User: The target is a DUF1579 domain-containing protein from bacteria: MTKSKFETSLESGVHHQLQALTGTWKGITKTWFEPNILADESEMSGTIRAILGGSFLLHEYEGSIDGKPFKGVAIYGFDIPNSKAEAFWIDSFHMGTGMMLSNGTPTDNGFNVLGQYSVPEYPAPWNWRTVAELADENTLIITAYNISPEGQEDKATETVYKRIS

The starting design is a 75-residue minibinder: EESLLEKVKNRLKDLLSALEKEEDSDGDDDVIKNIKKLAKMLFFFFFFFFFFFFDDDDEDIKEEIKELANEIINR

In silico complex, binder last:
Amino acid sequence: MTKSKFETSLESGVHHQLQALTGTWKGITKTWFEPNILADESEMSGTIRAILGGSFLLHEYEGSIDGKPFKGVAIYGFDIPNSKAEAFWIDSFHMGTGMMLSNGTPTDNGFNVLGQYSVPEYPAPWNWRTVAELADENTLIITAYNISPEGQEDKATETVYKRIS
Amino acid sequence: EESLLEKVKNRLKDLLSALEKEEDSDGDDDVIKNIKKLAKMLFFFFFFFFFFFFDDDDEDIKEEIKELANEIINR
Repeated sequence: MTKSKFETSLESGVHHQLQALTGTWKGITKTWFEPNILADESEMSGTIRAILGGSFLLHEYEGSIDGKPFKGVAIYGFDIPNSKAEAFWIDSFHMGTGMMLSNGTPTDNGFNVLGQYSVPEYPAPWNWRTVAELADENTLIITAYNISPEGQEDKATETVYKRIS
Repeated sequence: EESLLEKVKNRLKDLLSALEKEEDSDGDDDVIKNIKKLAKMLFFFFFFFFFFFFDDDDEDIKEEIKELANEIINR
């Protein structure tokens, strides 16, 4: 009896590598609304845990900006048939009532995924890149970049998480 | 200190002033495009966040922000 591709991925593949991101995390999120001008620097707390037998990670977090609390949820995965890292994201501050789907590349220490957004007044889409990097066993850096339709990429947020457990 | 909405409003006022100064001079197209891009970045943050953070108590400043951003972008 042969192992499924998913079982193999959990044992030694991309799903195995993603499990290193699990834990209870606390850190600082920096937010820029434009390049080089820091708009906010605030605490962030979150958990990342495996769900659905390890096929996905669930990242639940809470933070604040301008002293006002917000919460977010992200789901991370790897689509085996299409060989794509995937992320789903909702956030009461950054996304309002919207949802973002992103896809891209798994890396040795995380992932790099790209999504899109627009608004009714200005429908040409902008891109949003999210990069997760486990810098060491106890440090997870999640960075997001705002990308104009012309391709200019500017850092928008950076969360530096430290593992609590 | 300044609320986040006041910071955004004041930044948009600075961008509008910079745009007017650029238009009164020789007018570098790349500088003008960058000013308009920055106004869009500020507007997008503001548009997505209104429903949760700033909807009830700040209607006058929210409208001022929209007017400033649209003036820069559409000019």

What does the site look like?

Reply: All structures and binding effects here are computed, not measured. The site spans strands and loops rich in aromatic residues. Binder helix 2 and the following loop lay phenylalanines against target F33, F93, Y117, Y122 and W126. Binder R11 forms a salt bridge with target E34, and binder K37 hydrogen-bonds to target Q152.

User: What does L42Y/F47M/I73F do?

Reply: In helix 2, L42 grazes target F33 and E34, and F47 rests on target V119 and P120. In helix 3, I73 meets target Y122. Predicted affinity is essentially unchanged, so the start remains the baseline. Y42 adds a hydrogen bond to target E34, F73 keeps the old contact, and M47 hardly reaches the target, so gains and losses may cancel.

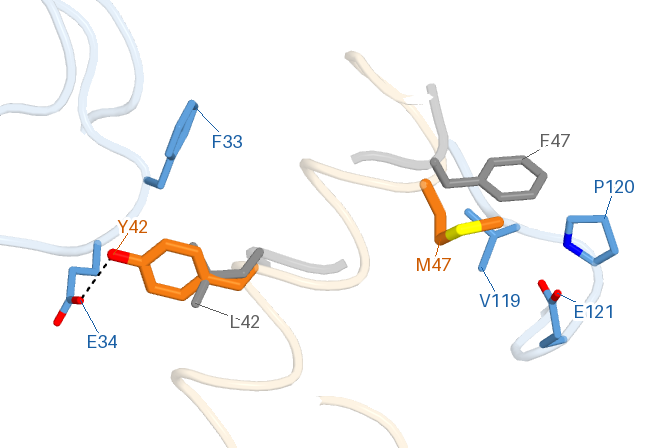
L42Y and F47M near target F33, E34 and V119, with old side chains gray, new ones orange and target residues blue. Dashes in these pictures mark polar contacts in a single prediction; a bond that most other predictions lack is treated as absent in the text.

User: And D24E/L42I/F44I?

Reply: D24 in helix 1 has no lasting target contact. In helix 2, L42 skims target F33 and E34, while F44 contacts target Y117, V119, Y122 and W126. Predicted affinity increases, and this becomes the baseline. I42 settles against target F33 and E34, I44 keeps those partners except V119, and E24 stays unengaged. The isoleucines may fit better, but no mutation can be credited alone.

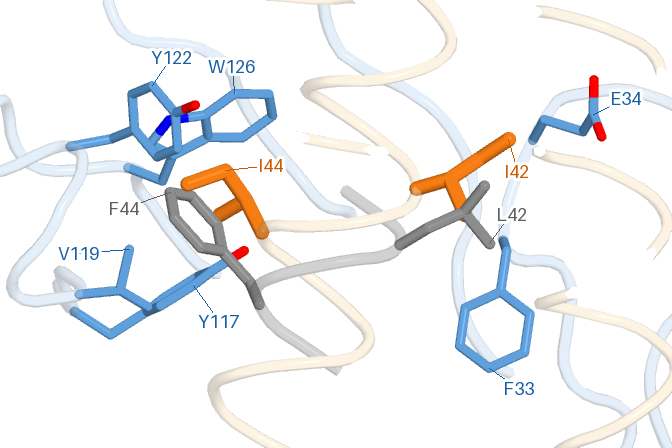
F44I and L42I with target F33, E34, Y117, Y122 and W126.

User: What about I42V/F49Y/K66P?

Reply: I42 touches target F33 and E34, and F49, also in helix 2, sits among target W89, H94, Y117 and W128. K66 in helix 3 brushes target E121. The variant is expected to be a far weaker binder. The pose shifts, V42 keeps only target F33, and Y49 meets target F93 and hydrogen-bonds to target D66. The hydroxyl may disfavor the aromatic pocket, and proline may disrupt helix 3.

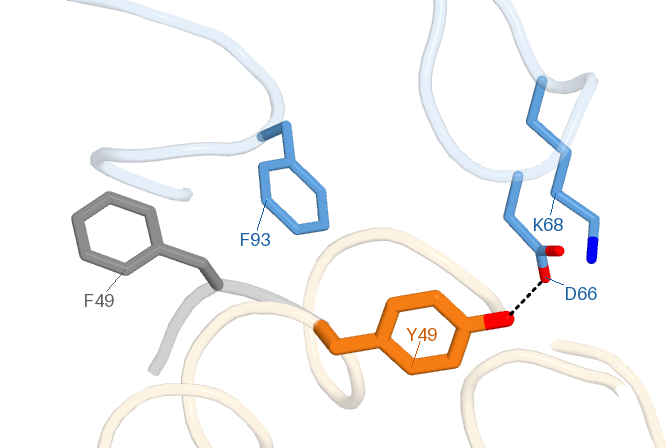
F49Y near target D66, K68 and F93, with the old binder laid onto the new pose.

User: How does F47L fare?

Reply: F47 lies against target V119 in the baseline. Predicted affinity holds about steady, and the mutation is not kept. L47 contacts target V119 and E121, suggesting that the ring is dispensable here.

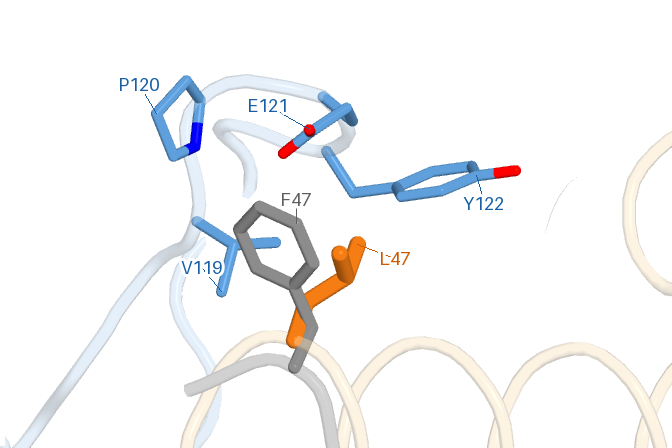
F47L beside target V119, P120, E121 and Y122.

User: And L5E?

Reply: L5 in helix 1 only grazes target D66. Expected binding is about the same, so the baseline stands. E5 makes no lasting target contact, and this peripheral location probably explains why a charge is tolerated.

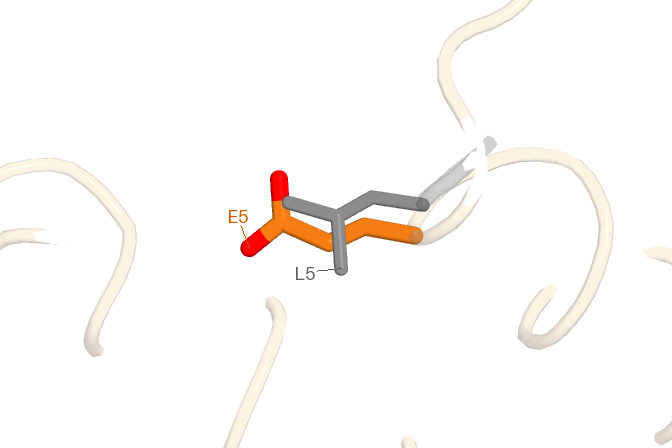
L5E, with no target residue close enough to be drawn.

User: What happens with R11D/I44Y/F50H?

Reply: R11 in helix 1 pairs with target E34, I44 touches target Y117, Y122 and W126, and loop residue F50 meets target F33, F93 and H94. Predicted affinity decreases sharply. The binder cannot be placed reliably, so its new contacts are unknown. Repulsion between D11 and target E34 is one possible cause.

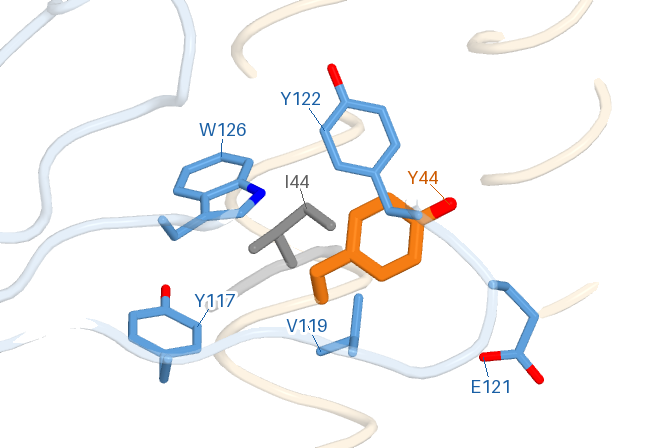
I44Y with target Y117, Y122 and W126.

User: What does F45Y do?

Reply: F45 in helix 2 nestles among target T31, W32, F33, W128 and A156. The mutation is predicted to diminish binding greatly. Y45 retains the last three and hydrogen-bonds to the backbone of target A156. That bond may not repay the cost of stripping water from the hydroxyl and fitting it in.

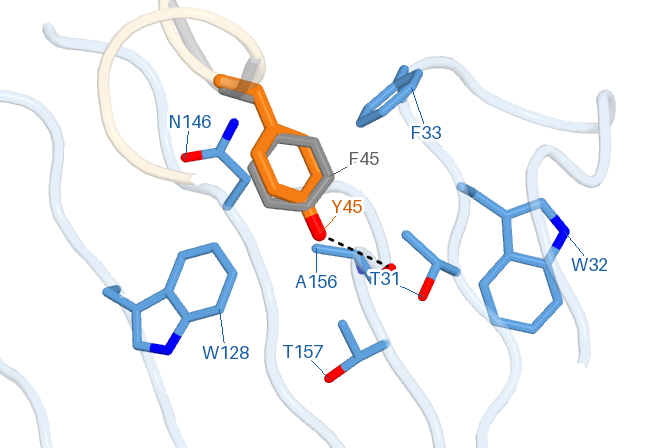
F45Y among target T31, F33, W128 and A156.

User: How about K7M/I42L/F53H?

Reply: K7 in helix 1 hydrogen-bonds to the backbone of target A39, I42 contacts target F33 and E34, and loop residue F53 leans on target F93. A weaker binder is expected. In a shifted pose, M7 touches target F33 and A39 without the bond, L42 loses target E34, and H53 moves to target K68. Any of these lost interactions could contribute.

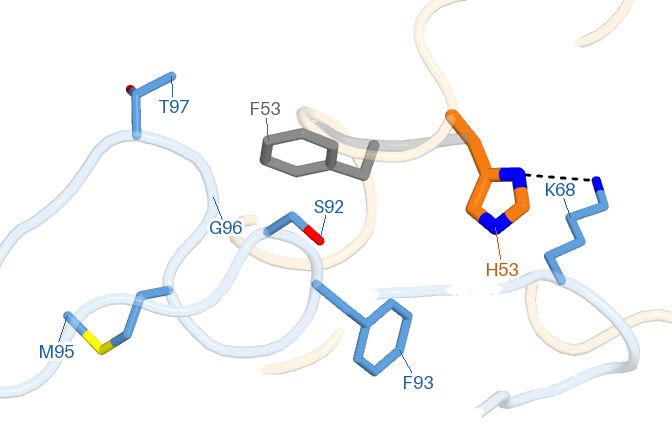
F53H near target K68, S92 and F93.

User: And F49Y alone?

Reply: F49 occupies the pocket of target W89, H94, Y117 and W128. Predicted affinity decreases steeply. Y49 contacts only target H94 and M95. Tyrosine loses most or all of the pocket in both trials, which suggests that its hydroxyl is poorly accommodated there.

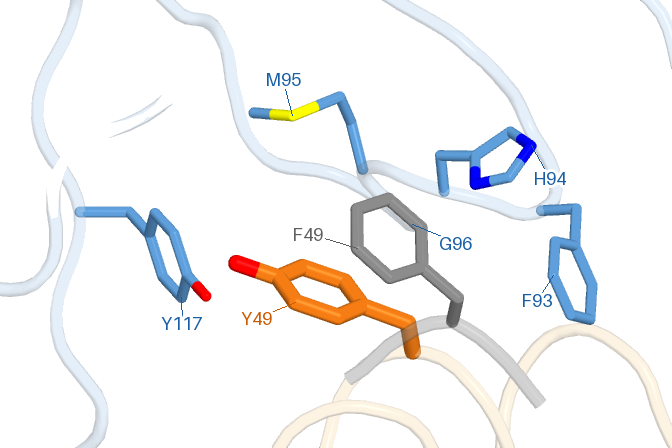
F49Y near target H94, M95 and Y117, with the old binder laid onto the new pose.

User: What comes of L4A/K37H/N70D?

Reply: L4 in helix 1 touches target F33 and A39, and its backbone hydrogen-bonds to target D66. K37 in helix 2 bonds to target Q152, and N70 in helix 3 to target Y122. This is expected to be a much weaker binder. H37 and D70 keep those bonds, and H37 adds one to target D154, but A4 touches only target D66. Lost hydrophobic packing may matter, though the trial does not isolate it.

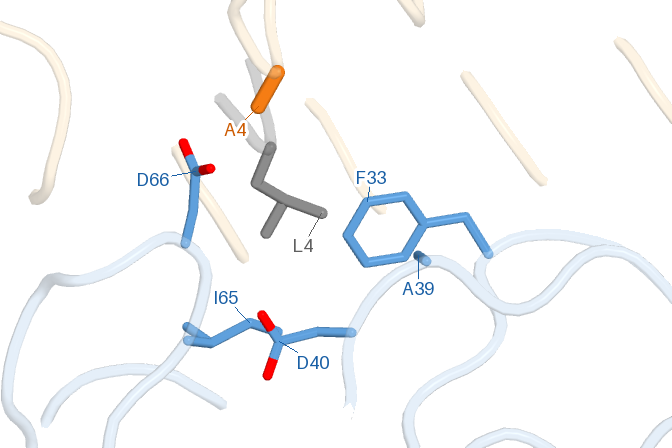
L4A with target F33, A39, I65 and D66.

User: And L38A?

Reply: L38 in helix 2 rests against target E34. Trimming it is predicted to diminish binding severely. A38 scarcely reaches that residue, and binder I42 loses target F33 and E34. Leucine's bulk probably supports the surrounding packing.

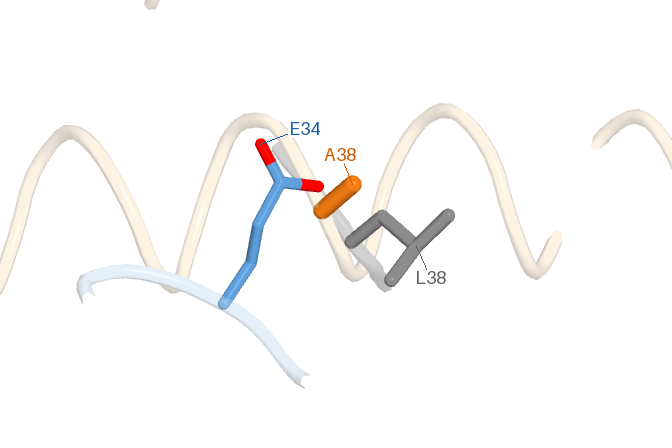
L38A beside target E34.

User: What about F50A?

Reply: F50, in the loop after helix 2, contacts target F33, F93 and H94. The mutation is predicted to boost binding and joins the baseline. A50 keeps only target F93, but the pose shifts: binder L4 gains target I65, K37 gains target W126, and M41 gains target F33, while some other contacts disappear. Removing a ring from this crowded stretch may let its neighbors seat better.

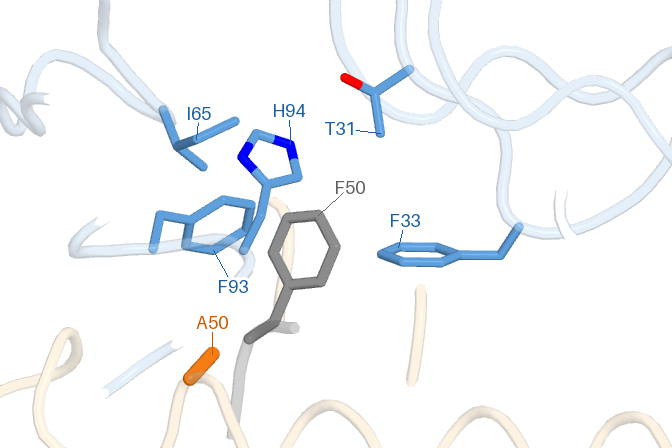
F50A with target F33, F93 and H94.

User: How does S3T/K37H/F47L do?

Reply: S3, near the binder's N-terminus, brushes target D66. K37 lies against target W126 and S148 and bonds to target Q152, while F47 now lacks a steady partner. Predicted affinity decreases greatly. T3 and L47 remain marginal, H37 switches its bond to target D154, and binder L4 and K7 lose target A39. The histidine may unsettle the interface, although the other mutations could contribute.

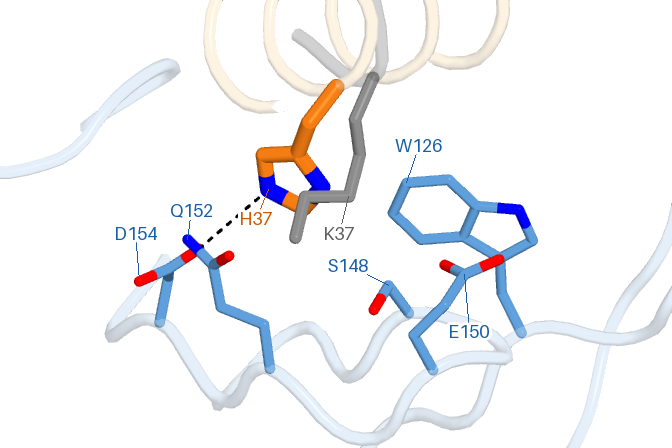
K37H among target W126, S148, Q152 and D154.

User: And K37H by itself?

Reply: K37 again starts with target W126, S148 and Q152. The variant is expected to be a weaker binder, by a smaller margin than the triple mutant. H37 retains only target W126. Histidine, shorter and mostly neutral, probably cannot match lysine's combination of a long packing stem and a charged tip.

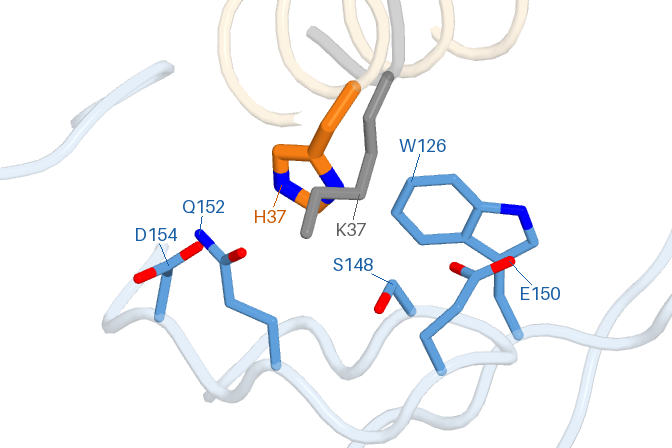
K37H alone, with target W126, S148 and Q152.

User: What does R11Y/K40F/F51W do?

Reply: R11 contacts target I37 and forms the salt bridge with target E34. K40 in helix 2 touches target Y122, and loop residue F51 skims target T97. Together the mutations are predicted to diminish binding strongly. Y11 keeps both neighbors without the bridge, F40 adds target W126, and W51 has no steady partner. Binder D55 also loses its bridge to target K68, so lost charge pairing may outweigh the added packing.

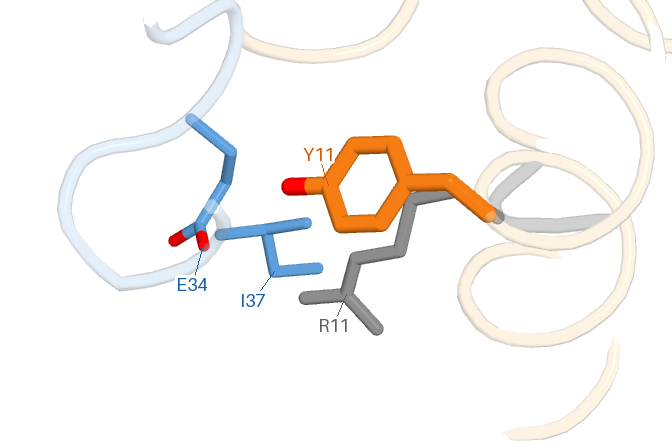
R11Y beside target E34 and I37.

User: And L4M/K7V/F45N?

Reply: L4 touches target A39 and I65, K7 bonds to the backbone of target A39, and F45 now contacts target F33, F93 and H94. A far weaker binder is expected. M4 reaches target F33, D40, I65 and D66, but V7 disengages and N45 keeps only target F33. Losing the lysine's bond, the aromatic ring or both is a likely cause.

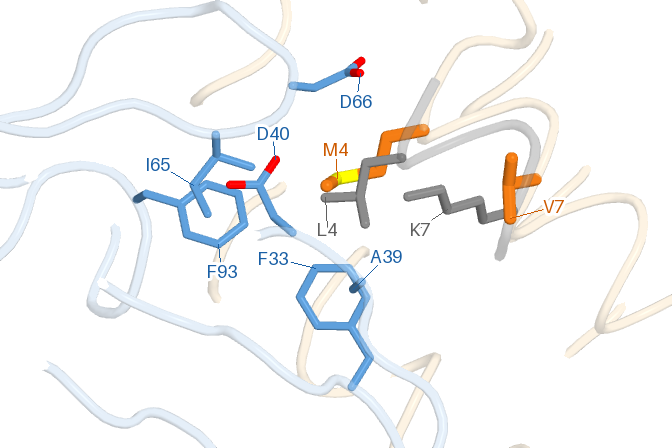
L4M and K7V near target F33, A39, I65 and D66.

User: Which design is best overall?

Reply: The one carrying D24E/L42I/F44I/F50A: EESLLEKVKNRLKDLLSALEKEEESDGDDDVIKNIKKLAKMIFIFFFFFAFFFFDDDDEDIKEEIKELANEIINR

Its interface is modelled with confidence, and its predicted affinity is far above that of the start.

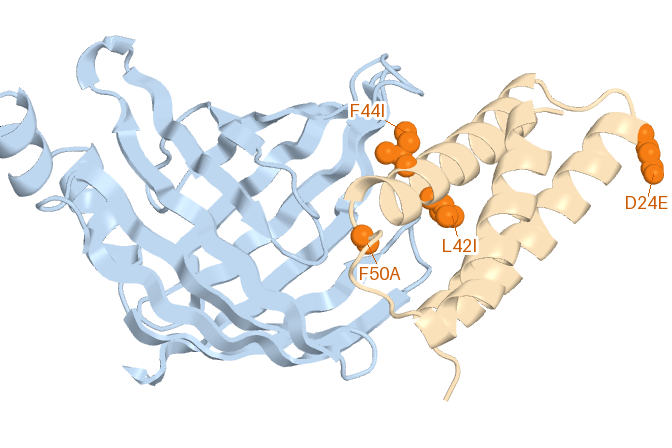
The final complex, with the target pale blue, the binder pale orange and side chains that differ from the start as orange spheres.

User: What does this target want from a binder?

Reply: The predictions favor a hydrophobic face on helix 2 and the following loop. Binder F45 covers target F33, F93 and H94; F49 meets target M95, Y117 and V119; and F53 lies against target I65, F70 and F93. Aliphatic L4, L38 and M41 add packing. Bigger is not always better: alanine is preferred to phenylalanine at binder position 50, and isoleucines at 42 and 44 belong to a favored combination.

Around that face, the predictions favor long, positively charged side chains: R11 for target E34, K37 for target Q152 and W126, and K7 for the backbone of target A39. Of these, only K37 is tested alone.

They argue against tyrosine at binder position 45 or 49, alanine at 38 and histidine at 37, although the first three are tested only before F50A shifts the pose. Binder positions 5 and 47 appear more forgiving.